Q: What surface of the target does this nanobody cover?

A: It covers a patch of loops on a RutC family protein from Smittium culicis, with aromatic side chains, polar groups and exposed backbone. All binding outcomes here are computer predictions based on modelled structures, and nothing is measured.

Q: The target sequence is: MSSIQEVQVPNFPVGQAPYSRAIKAGETVYVSGQLAFDLNTNEFVNGDIVEQTNLCILNVKRVVEAAGSSLDKVVKVTVFLADINDWPAMNVEYAKHFLKPAPARSAFQVAALPFGAKIEMECIAVTN

The starting nanobody is: QVQLVETGGGLVQPGGSLRLSCAASGFTFSEKDMGWARQVPGKGLEWVSYIMDEGLVAYQDSVKGRFTISRDNAKSTVYLQMNSLKPEDTAVYYCATNTGGFMRISAADSWGQGTQVTVSS

Backbone model:
């Protein structure tokens, strides 16, 4: 059996809902959808798409680092947008964080996101 | 049976403070997202603040920096600290349960009976 571990992220509260913030299974990390929460206050930031993309990726970063990985070891990203017209501005900010070789990616519009968010992002990373 | 009971409302002058409490029973409180909504005179219900079971929070822009939501899972209670109150904050404030952080009235599972907050000189 592969070991399966819930990732514990410092200063990022643990909930009781039926999902984990991230799961490490062997050398692979599966990260739940992240939103634009301020990393210090854990308050949702109702900013524009650029600010929300930045915070969303910084939250992915703190989760993958807690799992023993890093942004440059992210291999797959799924981007959920509230409005597909935000794609170009999202892409500009995204590219500042995910350098080449960039992770595999899907991006698309969804019907709704929590908190009226403009973006949510999940990822898969490796720890080796 | 789910029960949500709000207390702490009242009359306050502009610039004043109030702390609302919502005592919850009839469900596993620590597993539920909680929120505050308000019925402003002449307007419909609107979400004010939201707290997830893991403690992440969100605020309507008009109250950000003035209101603070918190929860005490041991007491099954959610709080709303309201500072720097303005006449436009006058409303009936309702406590609600929610799932998934969707700040829409239709997404609330259960509601309290409300507590009146009046901000007037």

How are the residues numbered?

A: Sequentially along each chain, with no antibody numbering scheme. Every swap is in the binder, and each trial is compared with the parent, the best design so far.

Q: The first trial combines L56→T and V57→W in CDR2 with G101→M and F102→L in CDR3. What happens?

A: Predicted affinity decreases sharply. In the parent, these positions touch target F12, F37 and A112 to P114, and make backbone hydrogen bonds with N42, F44 and F115. The variant has no reliable placement, so no single swap can be blamed.

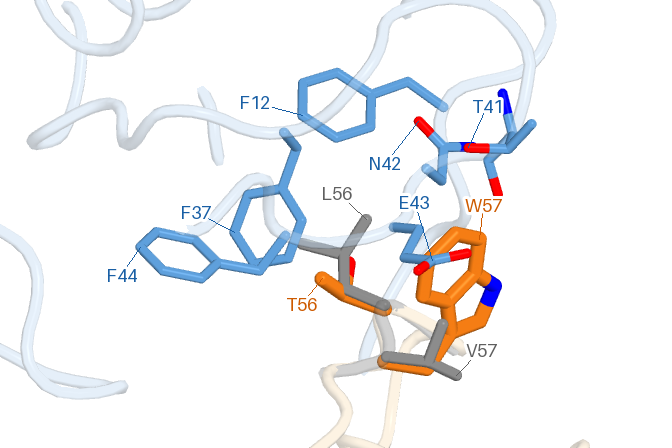
L56→T and V57→W near target F12, F37 and T41 to F44, overlaid on the parent's pose, with old side chains gray, new ones orange and target residues blue. Throughout, dashed lines are the polar contacts of just the one model drawn; only those that persist from model to model count as bonds in the text.

Q: What does E54→V do in CDR2?

A: The modelled interaction gets stronger, and this becomes the parent. The glutamate touched target P13 and V14, hydrogen-bonded to Y19 and formed a salt bridge with R21. Valine instead rests against F12. Nonpolar contact may be worth more here than a charge that must shed water to pair.

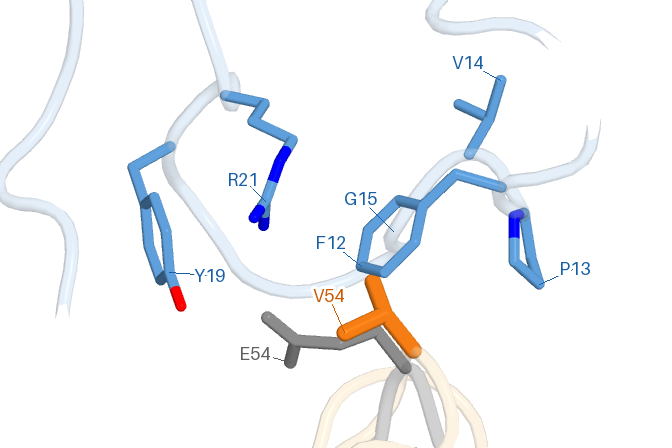
E54→V with target F12 to G15, Y19 and R21.

Q: And V57→T, further along CDR2?

A: It is computed to be unfavorable. Threonine keeps the backbone hydrogen bonds to target N42 and F44 but loses valine's contact with E43. The shapes are similar, so replacing a methyl with a hydroxyl probably accounts for it.

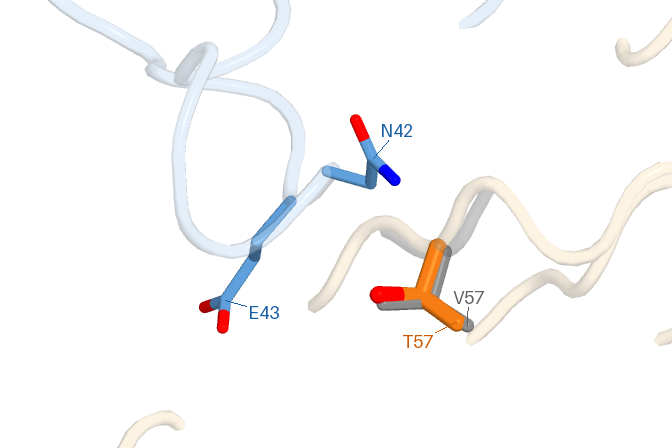
V57→T beside target N42 and E43.

Q: How about S30→T in CDR1 with Y50→F in CDR2?

A: Predicted affinity is essentially unchanged, so the parent stays. Either residue at 30 only grazes target Q16, and either ring at 50 meets F115, suggesting that the tyrosine hydroxyl is dispensable.

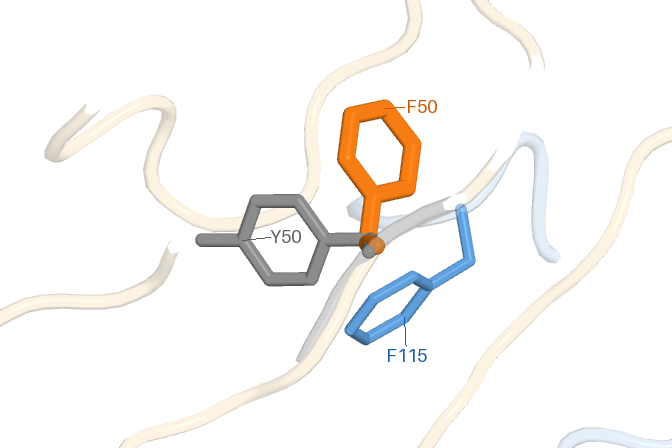
Y50→F next to target F115.

Q: What if Y50→F comes with L56→Q, also in CDR2?

A: Predicted affinity increases, and both swaps carry forward. Binder F50 still meets target F115, while glutamine touches F12, F37 and N42 just as leucine did. The previous trial points toward Q56 as the cause. Its amide may suit a site bordered by polar N42, though the contacts show no new bond.

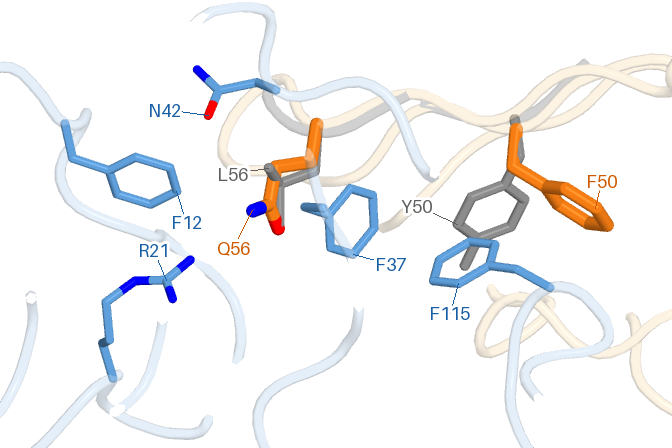
L56→Q and Y50→F among target F12, R21, F37, N42 and F115.

Q: Next come F50→P and A58→S, both in CDR2. What is the result?

A: The modelled interaction gets weaker. Both positions still reach target F115, but 58 loses F44, and binder framework residue D61 loses its hydrogen bond to N46. Removing a ring and adding a hydroxyl could each be costly on this aromatic surface.

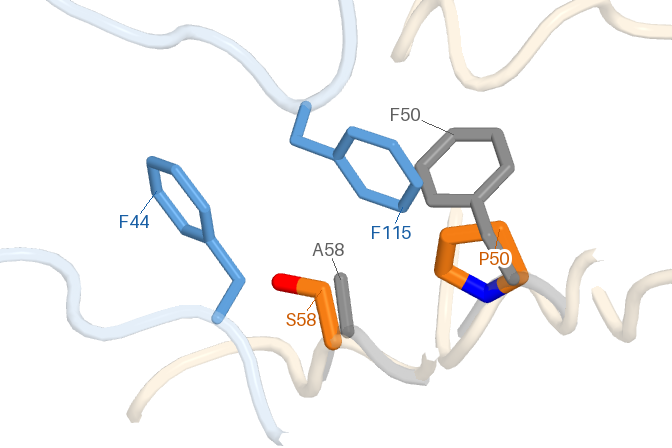
A58→S and F50→P with target F44 and F115.

Q: What about D53→N in CDR2 with G101→N?

A: The pair is computed to be highly unfavorable, leaving no dependable pose. In the parent, binder D53 hydrogen-bonds to the backbone of target Q16 and A17, and G101 pairs with the backbone of F115. Either swap might disrupt an anchor.

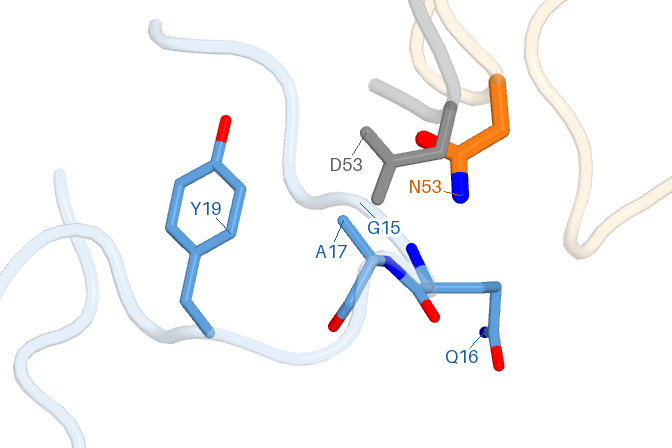
D53→N near target G15, Q16, A17 and Y19.

Q: How do E31→A in CDR1 and D109→E in CDR3 fare?

A: The modelled interaction holds about level, and neither is kept. Alanine touches target Q16 as glutamate did, and position 109 has no lasting target contact either way. Binder D53 loses its close contact with A17, with little apparent effect.

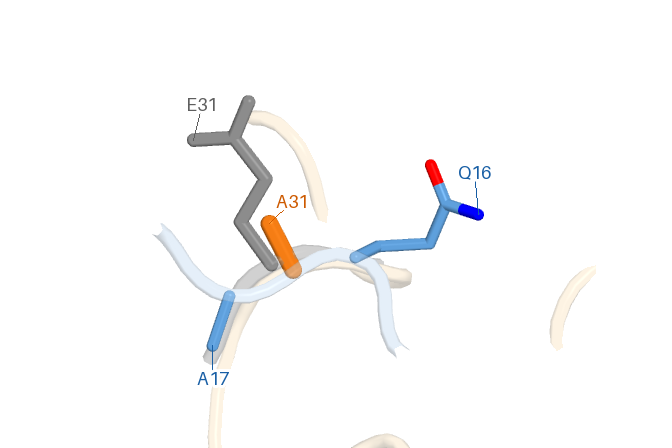
E31→A beside target Q16 and A17.

Q: What comes of M52→I in CDR2?

A: It is computed to be roughly neutral, so methionine stays. Both side chains lie against target F115, which seems to accept either nonpolar shape here.

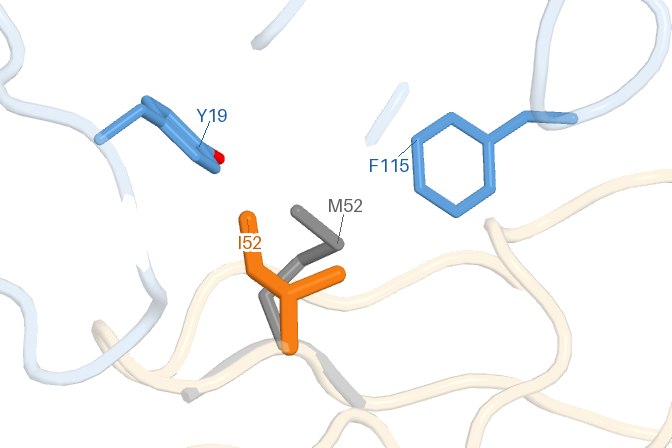
M52→I with target Y19 and F115.

Q: Suppose F50→Y, V54→D and Q56→L are joined by R104→E in CDR3?

A: Predicted affinity decreases. Positions 50 and 56 keep their partners, while 104 loses a faint contact with target A112. Aspartate at 54 trades F12 for a salt bridge with R21. That fits the earlier preference for valine over an acid, but the other swaps may contribute.

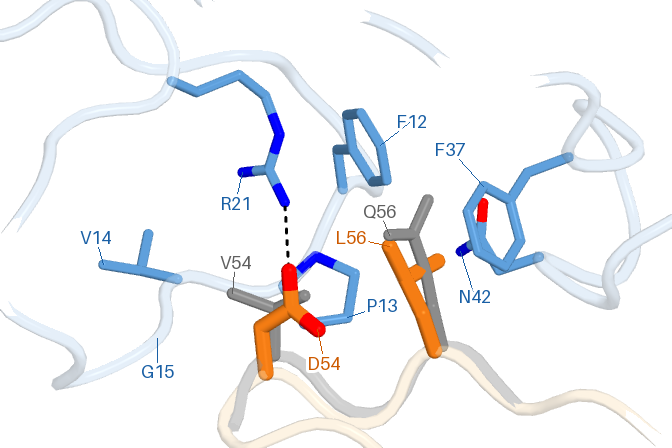
Q56→L and V54→D among target F12 to G15, R21, F37 and N42.

Q: What does G101→K do alone?

A: The modelled interaction weakens. Lysine lies against target P114 and F115, but glycine's backbone hydrogen bond to F115 disappears. A side chain here probably hinders the close approach that bond needs.

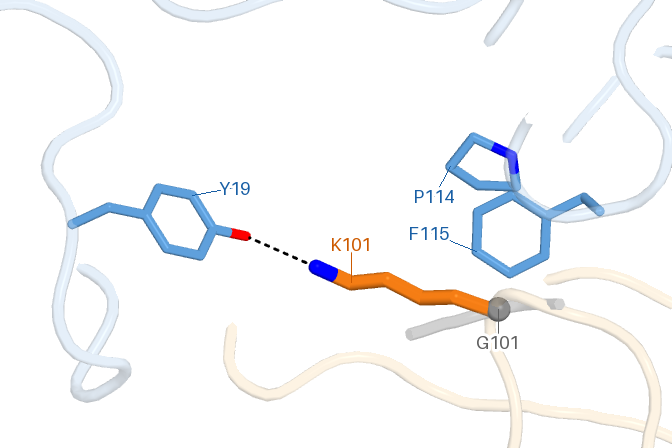
G101→K near target Y19, P114 and F115.

Q: And F50→D together with D53→A?

A: Predicted affinity decreases steeply, and the binder has no trustworthy position. Aspartate replaces a ring that met target F115 with a charge, while alanine lacks the carboxylate for bonding to the Q16 and A17 backbone. Either could be responsible.

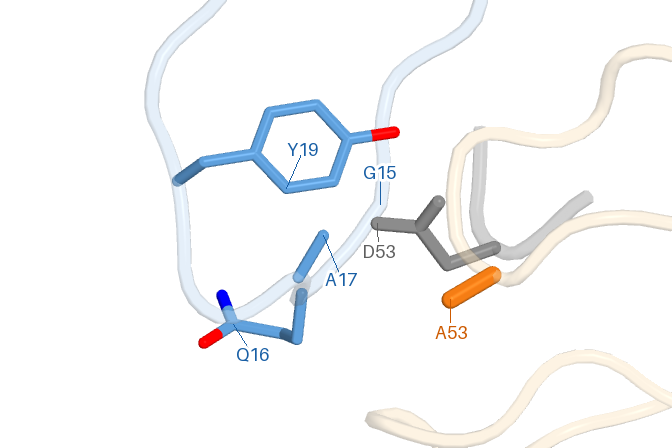
D53→A near target G15, Q16, A17 and Y19.

Q: What happens with Q56→L plus V57→T?

A: The modelled interaction gets much weaker. Leucine retains target F12, F37 and N42, and threonine keeps the backbone bonds but again loses E43. Binder D53 also loses its packing with A17. The drop exceeds that of V57→T alone, consistent with glutamine helping at 56.

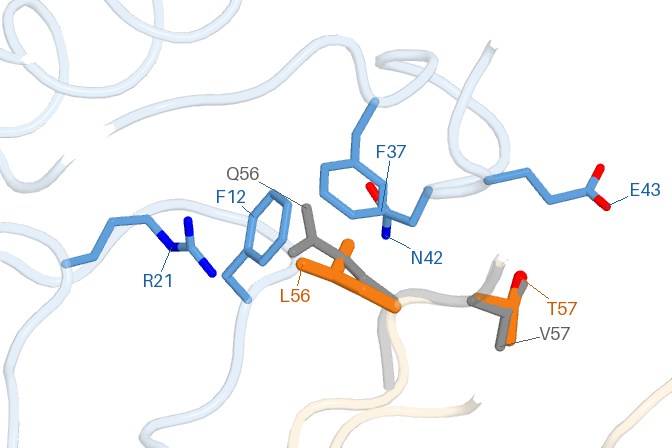
Q56→L and V57→T with target F12, R21, F37, N42 and E43.

Q: How does D53→H fare?

A: It is computed to be unfavorable. Histidine spreads over target G15, Q16, A17 and Y19 but gives up aspartate's hydrogen bonds to the backbone. The wider contact apparently cannot replace them.

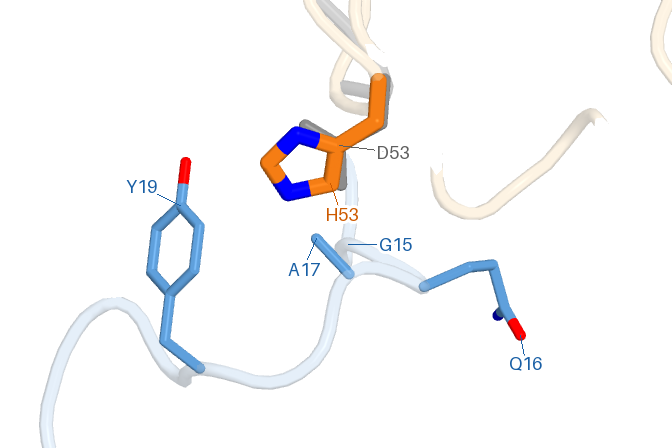
D53→H against target G15, Q16, A17 and Y19.

Q: And D53→F?

A: Predicted affinity decreases by a large margin. The ring touches target G15, A17 and Y19 without making those hydrogen bonds, and binder V54 loses F12. Its bulk may also displace the neighboring residue.

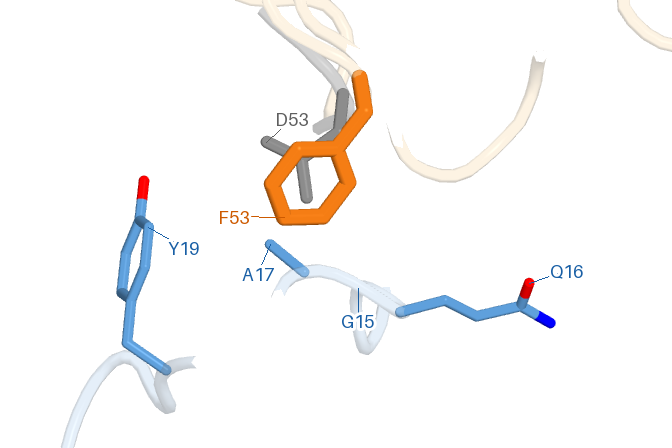
D53→F against target G15, Q16, A17 and Y19.

Q: What about S30→T and E31→A with the CDR3 swaps I105→V and D109→E?

A: The set is computed to be favorable and becomes the parent. Binder T30 has less contact with target Q16 than serine had, A31 still touches it, and 105 and 109 remain without stable target partners. Binder D61 gains packing with N46, while D53 loses it with A17. These shifts don't clearly explain the gain. Only I105→V is untested in earlier trials, but nothing isolates it.

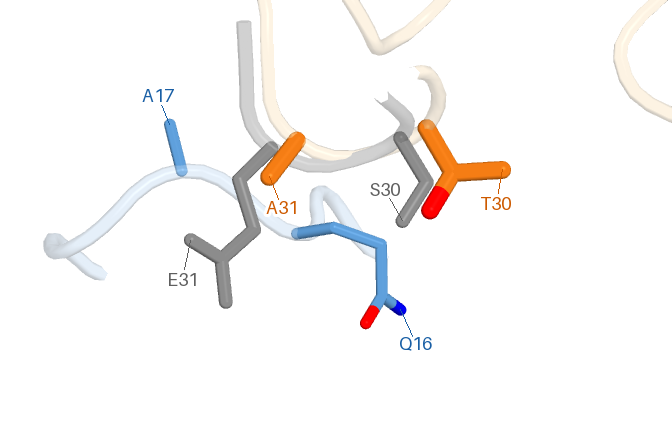
E31→A and S30→T beside target Q16 and A17.

Q: What follows from G101→L with F102→P?

A: The modelled interaction becomes far weaker. Leucine touches target P114 but loses the backbone bond to F115. Proline meets P114 and F115, giving up phenylalanine's contacts with A112 and L113. Binder A58 also loses F44, and D61 its packing with N46, suggesting a shift beyond CDR3.

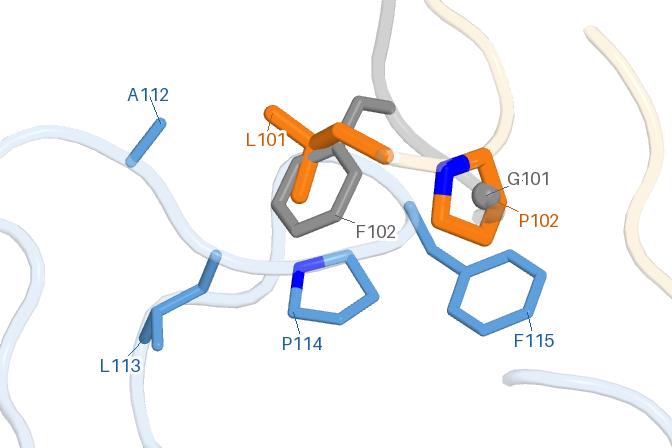
F102→P and G101→L along target A112 to F115.

Q: And F50→Y with A58→N?

A: This is computed to be strongly unfavorable. Tyrosine still meets target F115, and asparagine touches F44 and F115 as alanine did, though binder D61 loses its packing with N46. Since tyrosine seemed tolerated earlier, the likelier problem is a larger, polar residue at 58 against those rings.

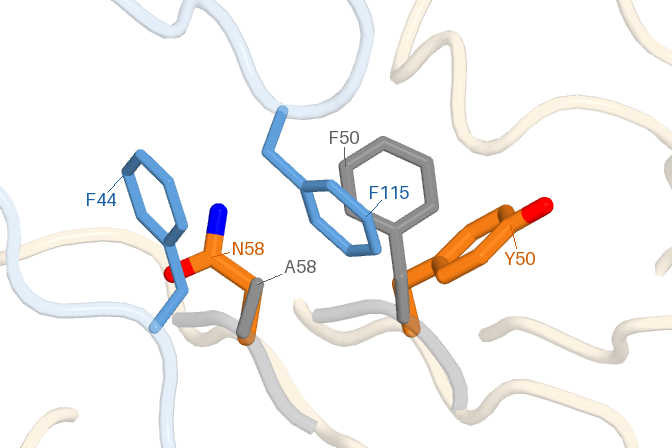
A58→N and F50→Y with target F44 and F115.

Q: Which design is best overall?

A: The one carrying S30→T, E31→A, Y50→F, E54→V, L56→Q, I105→V and D109→E. Its predicted affinity is far above that of the starting nanobody, and its interface is modelled with confidence.

Its sequence is: QVQLVETGGGLVQPGGSLRLSCAASGFTFTAKDMGWARQVPGKGLEWVSFIMDVGQVAYQDSVKGRFTISRDNAKSTVYLQMNSLKPEDTAVYYCATNTGGFMRVSAAESWGQGTQVTVSS

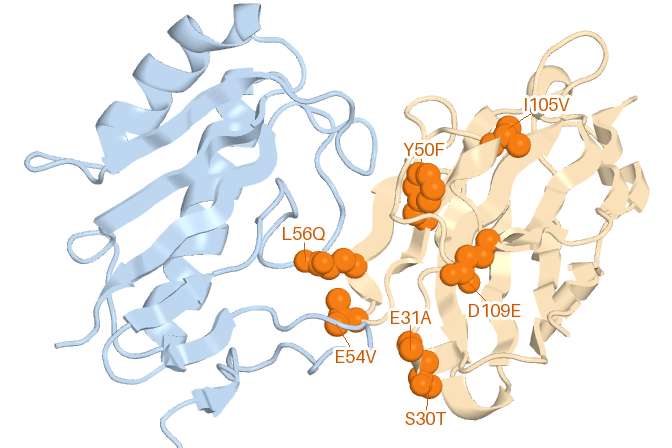
The whole final complex, with the target pale blue, the binder pale orange and side chains that differ from the start as orange spheres.

Q: What does this target want from a binder?

A: The predictions favor nonpolar residues around target F115: an aromatic ring at binder position 50, methionine or isoleucine at 52, a small alanine at 58, and M103, which is never varied. They also favor preserving hydrogen bonds to the target's backbone, from binder D53 to Q16 and A17, V57 to N42 and F44, and G101 to F115.

Valine is preferred at 54, against target F12, and glutamine probably at 56, beside F12, F37 and N42. Binder F102 covers A112 to P114, though it is only changed alongside other positions.

The predictions argue against rings at 53, an acid at 54 even with its salt bridge, threonine at 57 and a long side chain at 101. Polar residues at 58 also look risky, on evidence from paired swaps.